# Fitting a nanobody to the strands of a PRC-barrel protein

The surface this nanobody covers is built around a β-strand in which acidic and hydrophobic side chains lie side by side, flanked by further strands and by loops bearing charged residues. It belongs to an archaeal PRC-barrel domain-containing protein.

Target sequence: MTGVTKGERVDAKGIVGKTIVGKSGKKIGTVEDLIYEVRTGELVYLAIKNATAYANTFQFEKSDEGFEEIPYSAVISIGDFVVVAEEDII

Starting nanobody (VHH): EVQLVESGGGLVQPGGSLRLSCAASGFFFSSKYFSWVRQAPGKGLEWVADISKDGSTIYYVDSVKGRFTISRDNAKKSLYLQMNSLRAEDTAVYYCARGIDRKDGLADLNHRGQGTLVTVSS

This is the structural model for those sequences.
């Protein structure tokens, strides 16, 4: 079952701090920040913190502050958790 | 800790001027490009202006060209927006947005300050 589709407008402050899980059900980390395109307002990346051992098996891009980043296009749904497609993190 | 604090907003009549400031701390200010963005009541975020790391490359949204001037003072870790010939449609909360070093006009959201309210009203 596909999760909730990303909305056109997202309360980005409400996403920070949520636990990130993969489709596998395994924890990846916690949302530290959102990266957006200033000209359009489009969300582009999640920056993560508290990366789990499972998350360390991925090759992340990193933020300027050294946090790992997940492409926002990998997000499947946002609820109590942020659910991502692991195959889209690479 | 990264902080951006906007100030200088207020109530002004059409045709008036305001100068906004953004004081930055907790990171290397000179290594970042910056933007001003604004959000009118009940509306989405609108980009206003960009400034490069050394201040040499500047862009504006068409609706503010000739009226607004973005500037920076790297020694003071401060970003500015001089707003002249203000109009009712400039009414918004103004935020400074810190660019990130990944090219493509990206900024981080969580470090955006509280903003400063500009109200243009007769």
């Amino acid at each position: 079952m596909t999760g909730v589709t990303k909305g056109e407008r997202v309360d980005a402050k409400g996403i920070v701090g949520k636990t990130i899980v993969g489709k596998s059900g395994k924890k990846i980390g916690t949302v530290e920040d959102l990266i957006y395109e200033v000209r359009t307002g489009e969300l582009v990346y999640l920056a993560i913190k508290n990366a789990t051992a499972y998350a360390n098996t991925f090759q992340f891009e990193k933020s300027d502050e050294g946090f790992e980043e997940i492409p926002y296009s990998a997000v499947i749904s946002i609820g109590d958790f942020v659910v991502v497609a692991e195959e889209d993190i690479i | 800790e990264v902080q951006l604090v906007e100030s200088g907003g207020g109530l002004v009549q059409p045709g008036g001027s305001l100068r906004l400031s953004c004081a930055a701390s907790g990171f290397f200010f000179s290594s970042k490009y910056f933007s001003w963005v604004r959000q009118a009541p009940g509306k989405g975020l609108e980009w206003v202006a960009d400034i490069s790391k050394d201040g040499s490359t500047i862009y504006y949204v068409d609706s503010v060209k000739g009226r607004f001037t973005i500037s920076r003072d790297n020694a003071k870790k401060s970003l500015y927006l001089q707003m002249n010939s203000l109009r009712a449609e400039d009414t918004a909360v103004y935020y400074c947005a810190r660019g990130i070093d990944r090219k493509d006009g990206l900024a981080d959201l969580n470090h955006r300050g509280q903003g400063t309210l500009v109200t243009v009203s007769s």

Residues are numbered sequentially along each chain, without an antibody numbering scheme. Nothing here has been measured: every structure and outcome is a computational prediction. All substitutions are in the binder, and each variant is built from and compared with the incumbent, the best design so far. Substitutions carry forward only when a variant becomes the incumbent.

## CDR3 along the central strand

Do asparagine in place of Arg98 and arginine in place of Asn110 together help or harm binding? They harm it greatly, the prediction says. In the incumbent, Arg98 forms a salt bridge with target Glu65, while Asn110 rests against target Val16 and Asp33 and hydrogen-bonds to the backbone of Glu32. The variant cannot be placed reliably. Losing the salt bridge may matter, but neither substitution can be blamed alone.

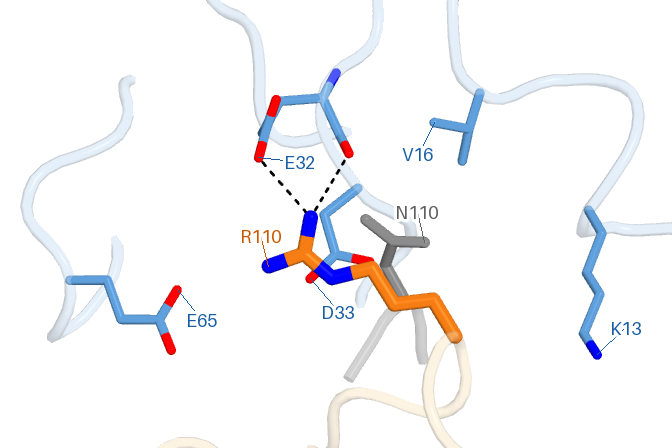
Arginine in place of Asn110 near target Val16, Glu32 and Asp33, with the old side chain gray, the new one orange and target residues blue. Each close-up shows one of several predicted models, with close polar atoms joined by dashes; only those that persist from model to model count as bonds in the text.

Should a variant with phenylalanine in place of Ala107 keep, gain or lose binding? It is expected to lose some. Ala107 pairs backbone to backbone with target Tyr36 and lies against that residue. No dependable pose emerges for the variant, so the ring may be hard to accommodate in the loop as it stands.

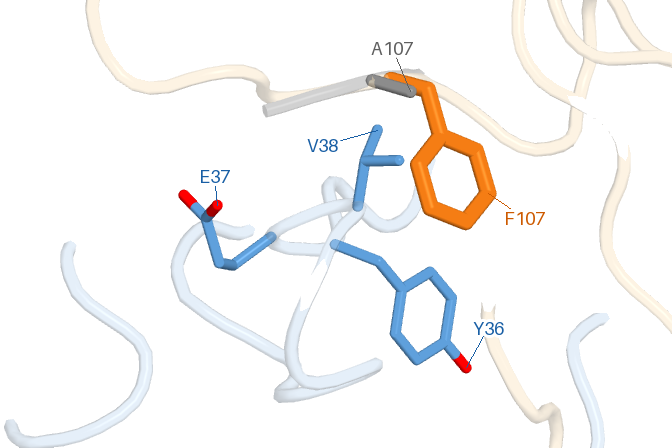
Phenylalanine in place of Ala107, beside target Tyr36, Glu37 and Val38.

Does asparagine in place of Leu106 make a stronger binder or a weaker one? A much weaker one, as modelled. Leu106 nestles among target Ile35, Glu37, Val44 and Tyr45. The variant's position is uncertain, but a polar amide is probably a poor match for this largely hydrophobic patch.

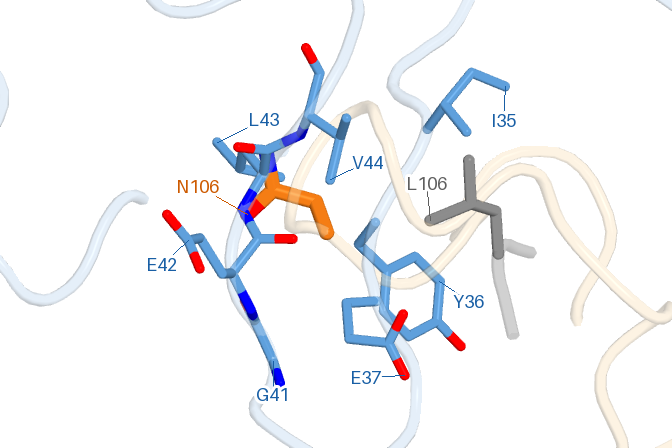
Asparagine in place of Leu106, overlaid on the incumbent's pose, with target Ile35, Glu37 and Val44.

Would tyrosine in place of Ala107 disrupt binding? Yes, predicted binding suffers. Alanine's backbone hydrogen bond and close fit with target Tyr36 give way to an unresolved arrangement. As with phenylalanine, an aromatic ring alone does not seem to suit this version of the loop.

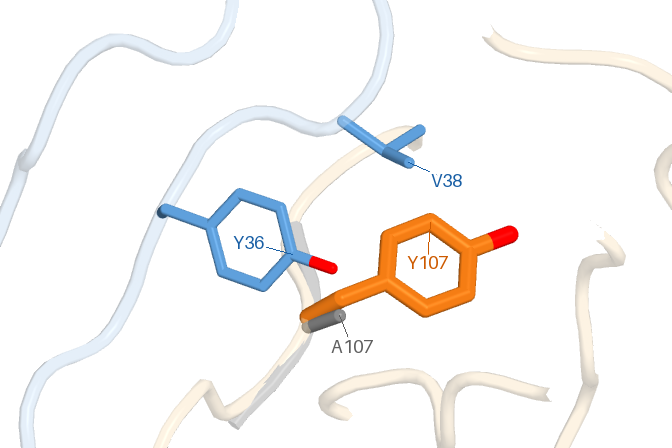
Tyrosine in place of Ala107, beside target Tyr36 and Val38.

Would you expect isoleucine in place of Asn110 to help the binder engage? No, it is predicted to hinder engagement. Isoleucine might suit target Val16, but its side chain cannot reproduce asparagine's hydrogen bond to the target's Glu32 backbone. That is a plausible cost, though there is no trustworthy pose to confirm it.

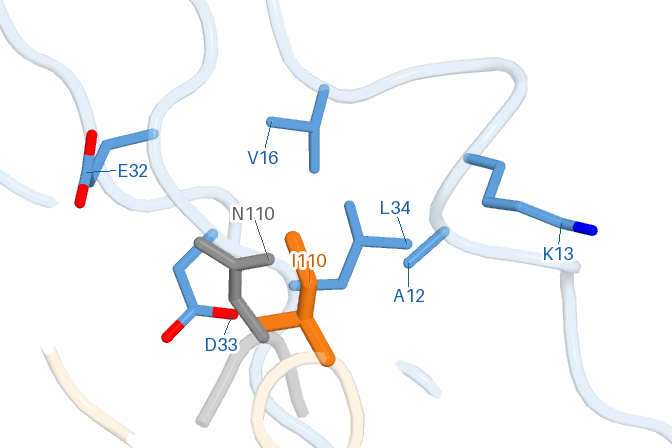
Isoleucine in place of Asn110, near target Val16, Glu32 and Asp33.

Is binding helped or harmed by isoleucine in place of Leu109 plus glutamate in place of Asn110? It is severely harmed in the prediction, with no clear binding mode. Leu109 touches target Ala12, Leu34 and Tyr36, and its backbone bonds to Asp33 and Leu34. Isoleucine branches closer to the backbone and could disturb that fit, while glutamate brings negative charge toward target Glu32 and Asp33. Either could be responsible.

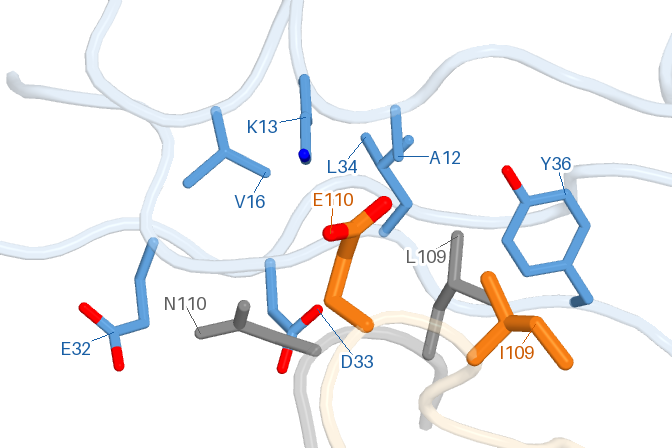
Isoleucine in place of Leu109 and glutamate in place of Asn110, with target Glu32, Asp33, Leu34 and Tyr36.

With lysine in place of Leu106 and aspartate in place of Leu109, is binding kept, gained or lost? A heavy loss is expected. The leucines cover hydrophobic surface around target Ile35 and Leu34 respectively, and the variant has no settled placement. Burying charges there is probably costly, although the two effects cannot be separated.

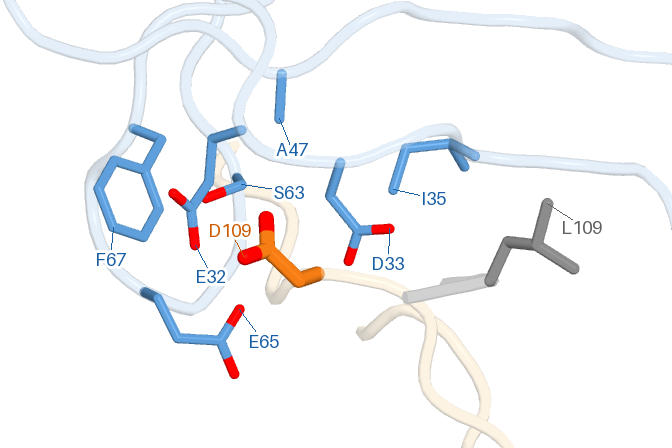
Aspartate in place of Leu109, overlaid on the incumbent's pose, with target Glu32, Asp33, Ile35 and Glu65.

## The CDR3 bend and CDR1

Which describes the variant with histidine in place of Asp104, stronger or weaker? Far weaker, by prediction. Asp104 only grazes target Glu37 and the variant's pose is unreliable, so the contacts do not explain the drop. Aspartate may help shape the binder's own loop.

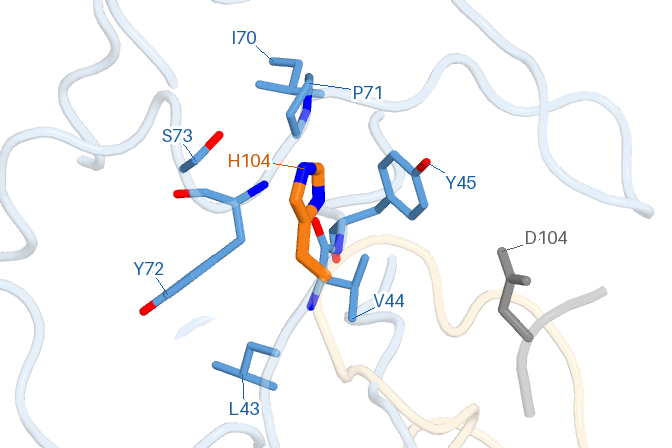
Histidine in place of Asp104, overlaid on the incumbent's pose, with target Val44, Tyr45 and Tyr72.

Would glutamine in place of Gly105 disrupt binding? Yes, computed binding weakens. Gly105 shares a backbone hydrogen bond with target Val38, while glutamine's contacts cannot be assigned. Glycine allows backbone angles that other residues resist, and the loop may need them here.

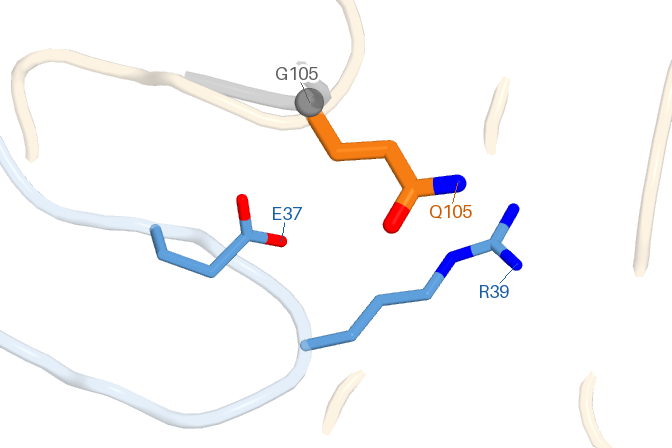
Glutamine in place of Gly105, near target Glu37 and Arg39.

Should asparagine in place of Asp101, together with serine in place of Gly105, help engagement? No, the pair is expected to hinder it. Asp101 lies against target Asp64 and bonds to it through the binder's backbone, while Gly105 pairs with target Val38. The variant yields no convincing pose. A need for glycine would fit again, but asparagine may contribute too.

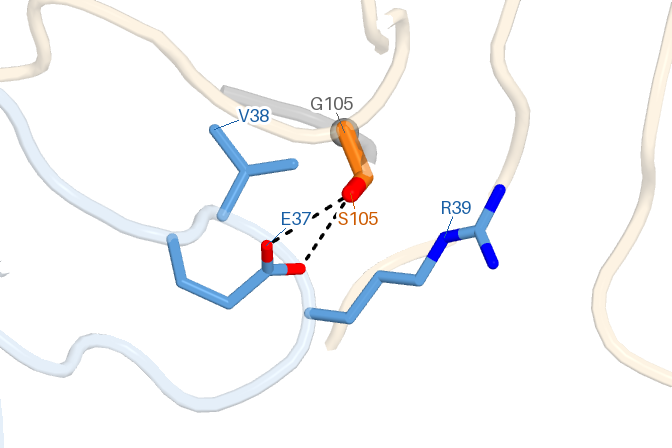
Serine in place of Gly105, beside target Glu37, Val38 and Arg39.

Does leucine in place of Lys32, in the binder's CDR1, help or harm? It harms predicted binding. The lysine forms a salt bridge with target Asp64, which leucine cannot do. That loss is the likely cause, though the new arrangement remains uncertain.

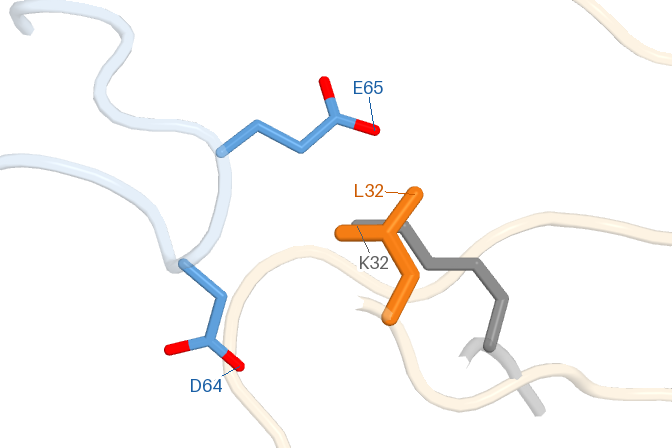
Leucine in place of binder Lys32, near target Asp64 and Glu65.

## The acidic cluster and its hydrophobic neighbours

Is arginine in place of Asp108 likely to keep, gain or lose binding? A gain is predicted. Asp108 sits close to target Asp33 and Glu65, negative against negative. Arginine forms salt bridges with these and with target Glu32, and leans on Asp33 and Phe67. Elsewhere, binder Asn110 gains a hydrogen bond to target Asp33 but leaves Val16, and binder Lys32 loses its bridge to target Asp64. Turning repulsion into attraction appears to outweigh those losses, and this variant becomes the incumbent.

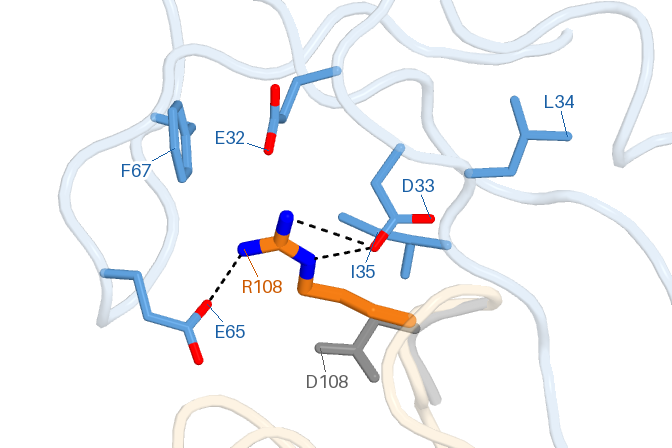
Arginine in place of Asp108, among target Glu32, Asp33, Glu65 and Phe67.

Is the binder stronger or weaker with isoleucine in place of Leu106? Weaker, as modelled. Isoleucine keeps contact with target Ile35 and Glu37 but exchanges Tyr45 for Tyr36, and binder Arg102 gains a hydrogen bond to the backbone of target Lys62. Hydrophobicity alone seems insufficient, and leucine's shape may reach across the patch better.

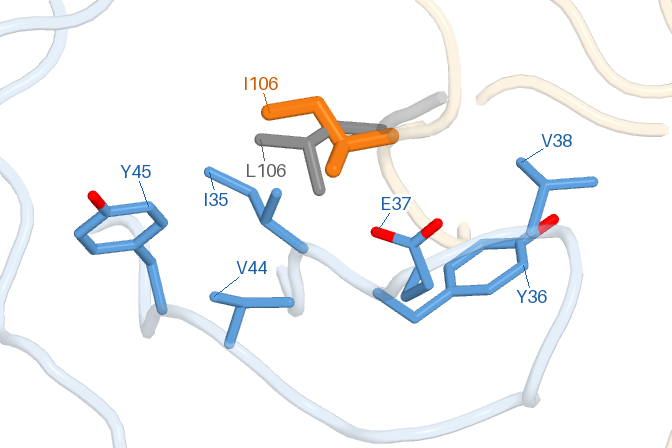
Isoleucine in place of Leu106, with target Ile35, Tyr36, Glu37 and Tyr45.

Would arginine in place of Ile100, combined with phenylalanine in place of Ala107, disrupt binding? No, it enhances predicted binding, and both substitutions pass into the new incumbent. Position 100 trades contact with target Ile35 for a salt bridge to Glu69. Phe107 retains alanine's interactions with target Tyr36 and also reaches Val38. Binder Arg102 gives up target Glu69 and bonds to the Lys62 backbone, while binder Leu106 adds contact with target Tyr36.

Phenylalanine alone is unfavourable in the starting design. Either Arg100 supplies the gain or the altered loop now suits the ring, and this comparison cannot divide the credit.

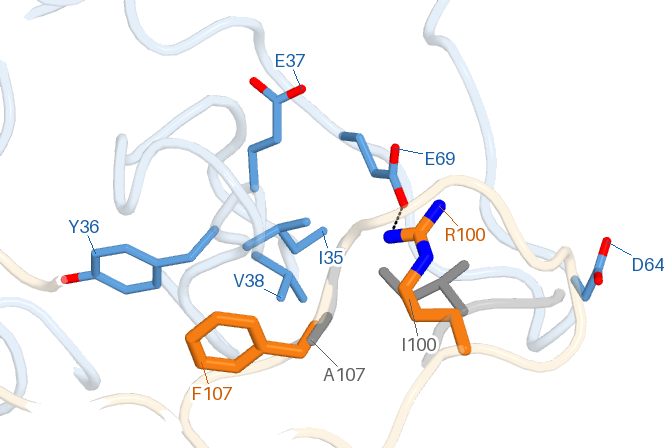
Arginine in place of Ile100 and phenylalanine in place of Ala107, with target Ile35, Tyr36, Val38 and Glu69.

## Around target Val38 and Arg39

Would you expect histidine in place of Asp50, in CDR2, to help the binder engage? No, it is predicted to hinder engagement badly. Asp50 forms a salt bridge with target Arg39, and the variant finds no well-defined position. Histidine is mostly neutral, so it probably leaves that arginine without a charge partner.

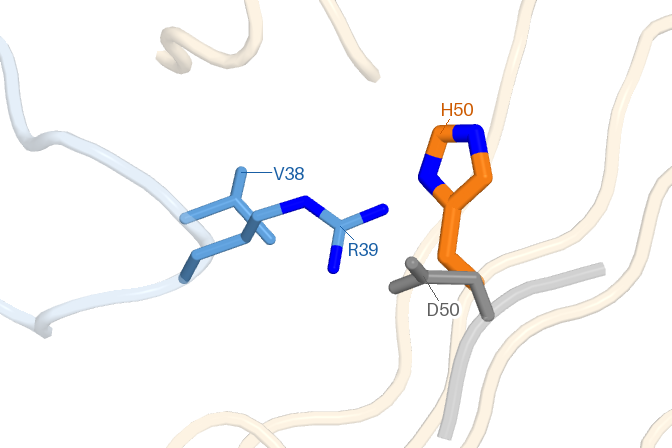
Histidine in place of Asp50, near target Val38 and Arg39.

Does isoleucine in place of Phe107 help or harm? It does great harm to computed binding. Yet isoleucine keeps the backbone bond to target Tyr36 and still touches Tyr36 and Val38. Binder Arg102 loses its bond to target Lys62, and binder Leu106 its contact with Tyr36. Meanwhile, binder Asp101 gains contact with target Asp64, and binder Asn110 bonds to the target's Glu32 backbone. These shifts hardly explain so large a drop, though a flat ring may support this loop better than a β-branched side chain.

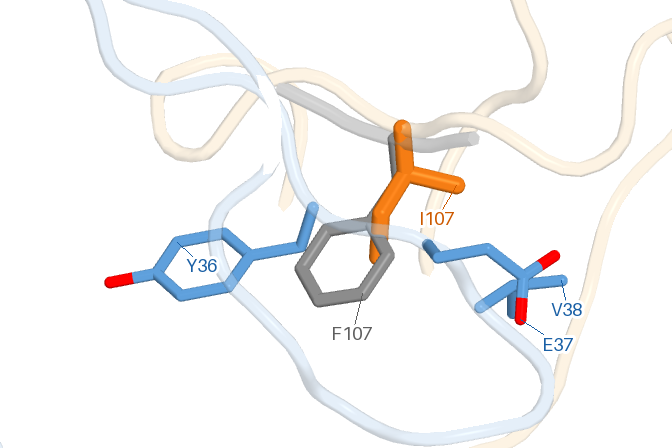
Isoleucine in place of Phe107, beside target Tyr36, Glu37 and Val38.

## Around target Glu32 and Asp33

With lysine in place of Asn110, should the design keep, gain or lose binding? It is expected to gain, and becomes the incumbent. Lysine gives up asparagine's side-chain hydrogen bond to target Asp33 but keeps the backbone bond and close contact there. It adds a salt bridge to target Glu32 and a hydrogen bond to that residue's backbone. Positive charge seems to suit this spot; the earlier arginine here came with the loss of Arg98, so it is no clean counterexample.

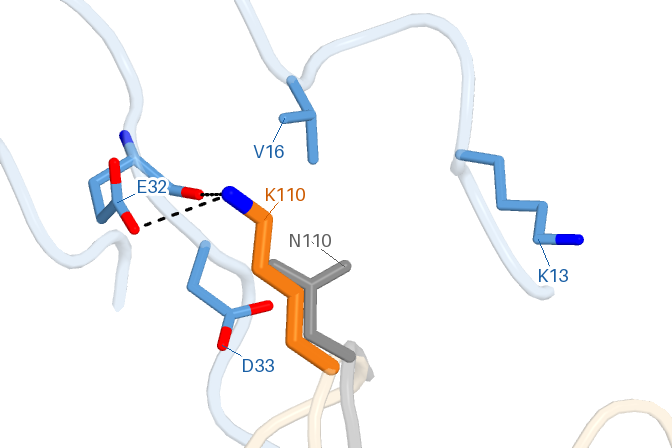
Lysine in place of Asn110, near target Val16, Glu32 and Asp33.

Do asparagine in place of Asp101 and tryptophan in place of Arg108 give a stronger binder or a weaker one? A far weaker one is predicted, with no credible pose. Asparagine could ease the repulsion between Asp101 and target Asp64, but tryptophan cannot form arginine's salt bridges to target Glu32, Asp33 and Glu65. Their loss is a plausible cause, although Asn101 is never tested alone.

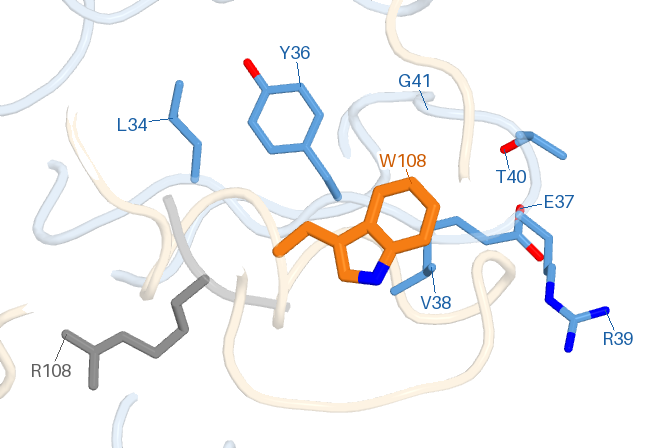
Tryptophan in place of Arg108, overlaid on the incumbent's pose, with target Leu34, Tyr36 and Val38.

## The whole interface

The best design carries Arg100, Phe107, Arg108 and Lys110. It is predicted to bind far better than the start, and its interface is modelled with confidence.

Final sequence: EVQLVESGGGLVQPGGSLRLSCAASGFFFSSKYFSWVRQAPGKGLEWVADISKDGSTIYYVDSVKGRFTISRDNAKKSLYLQMNSLRAEDTAVYYCARGRDRKDGLFRLKHRGQGTLVTVSS

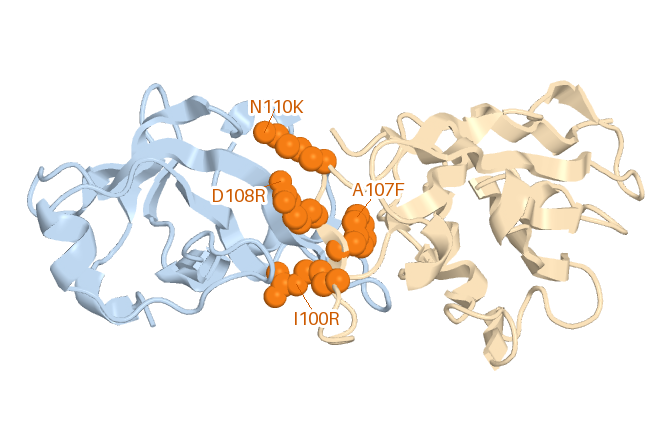
The final complex, with the target pale blue, the binder pale orange and side chains that differ from the start as orange spheres.

The predictions favor a CDR3 that pairs its backbone with target Val38, Tyr36 and Leu34 through binder positions 105, 107 and 109. Along that stretch they prefer glycine at 105, leucine at 106 and, with Arg100 and Arg108 present, phenylalanine over isoleucine at 107. Leucine also looks suitable at 109, though it is only ever changed alongside another residue.

Around this core they favor complementary charge: binder Arg108 and Lys110 facing the acids around target Glu32, binder Asp50 facing target Arg39 and, less certainly, binder Arg100 facing target Glu69. They argue against polar or charged replacements for the leucines, acidic side chains aimed at the target's Glu32 and Asp33, and replacing binder Asp104 merely because it makes so little contact.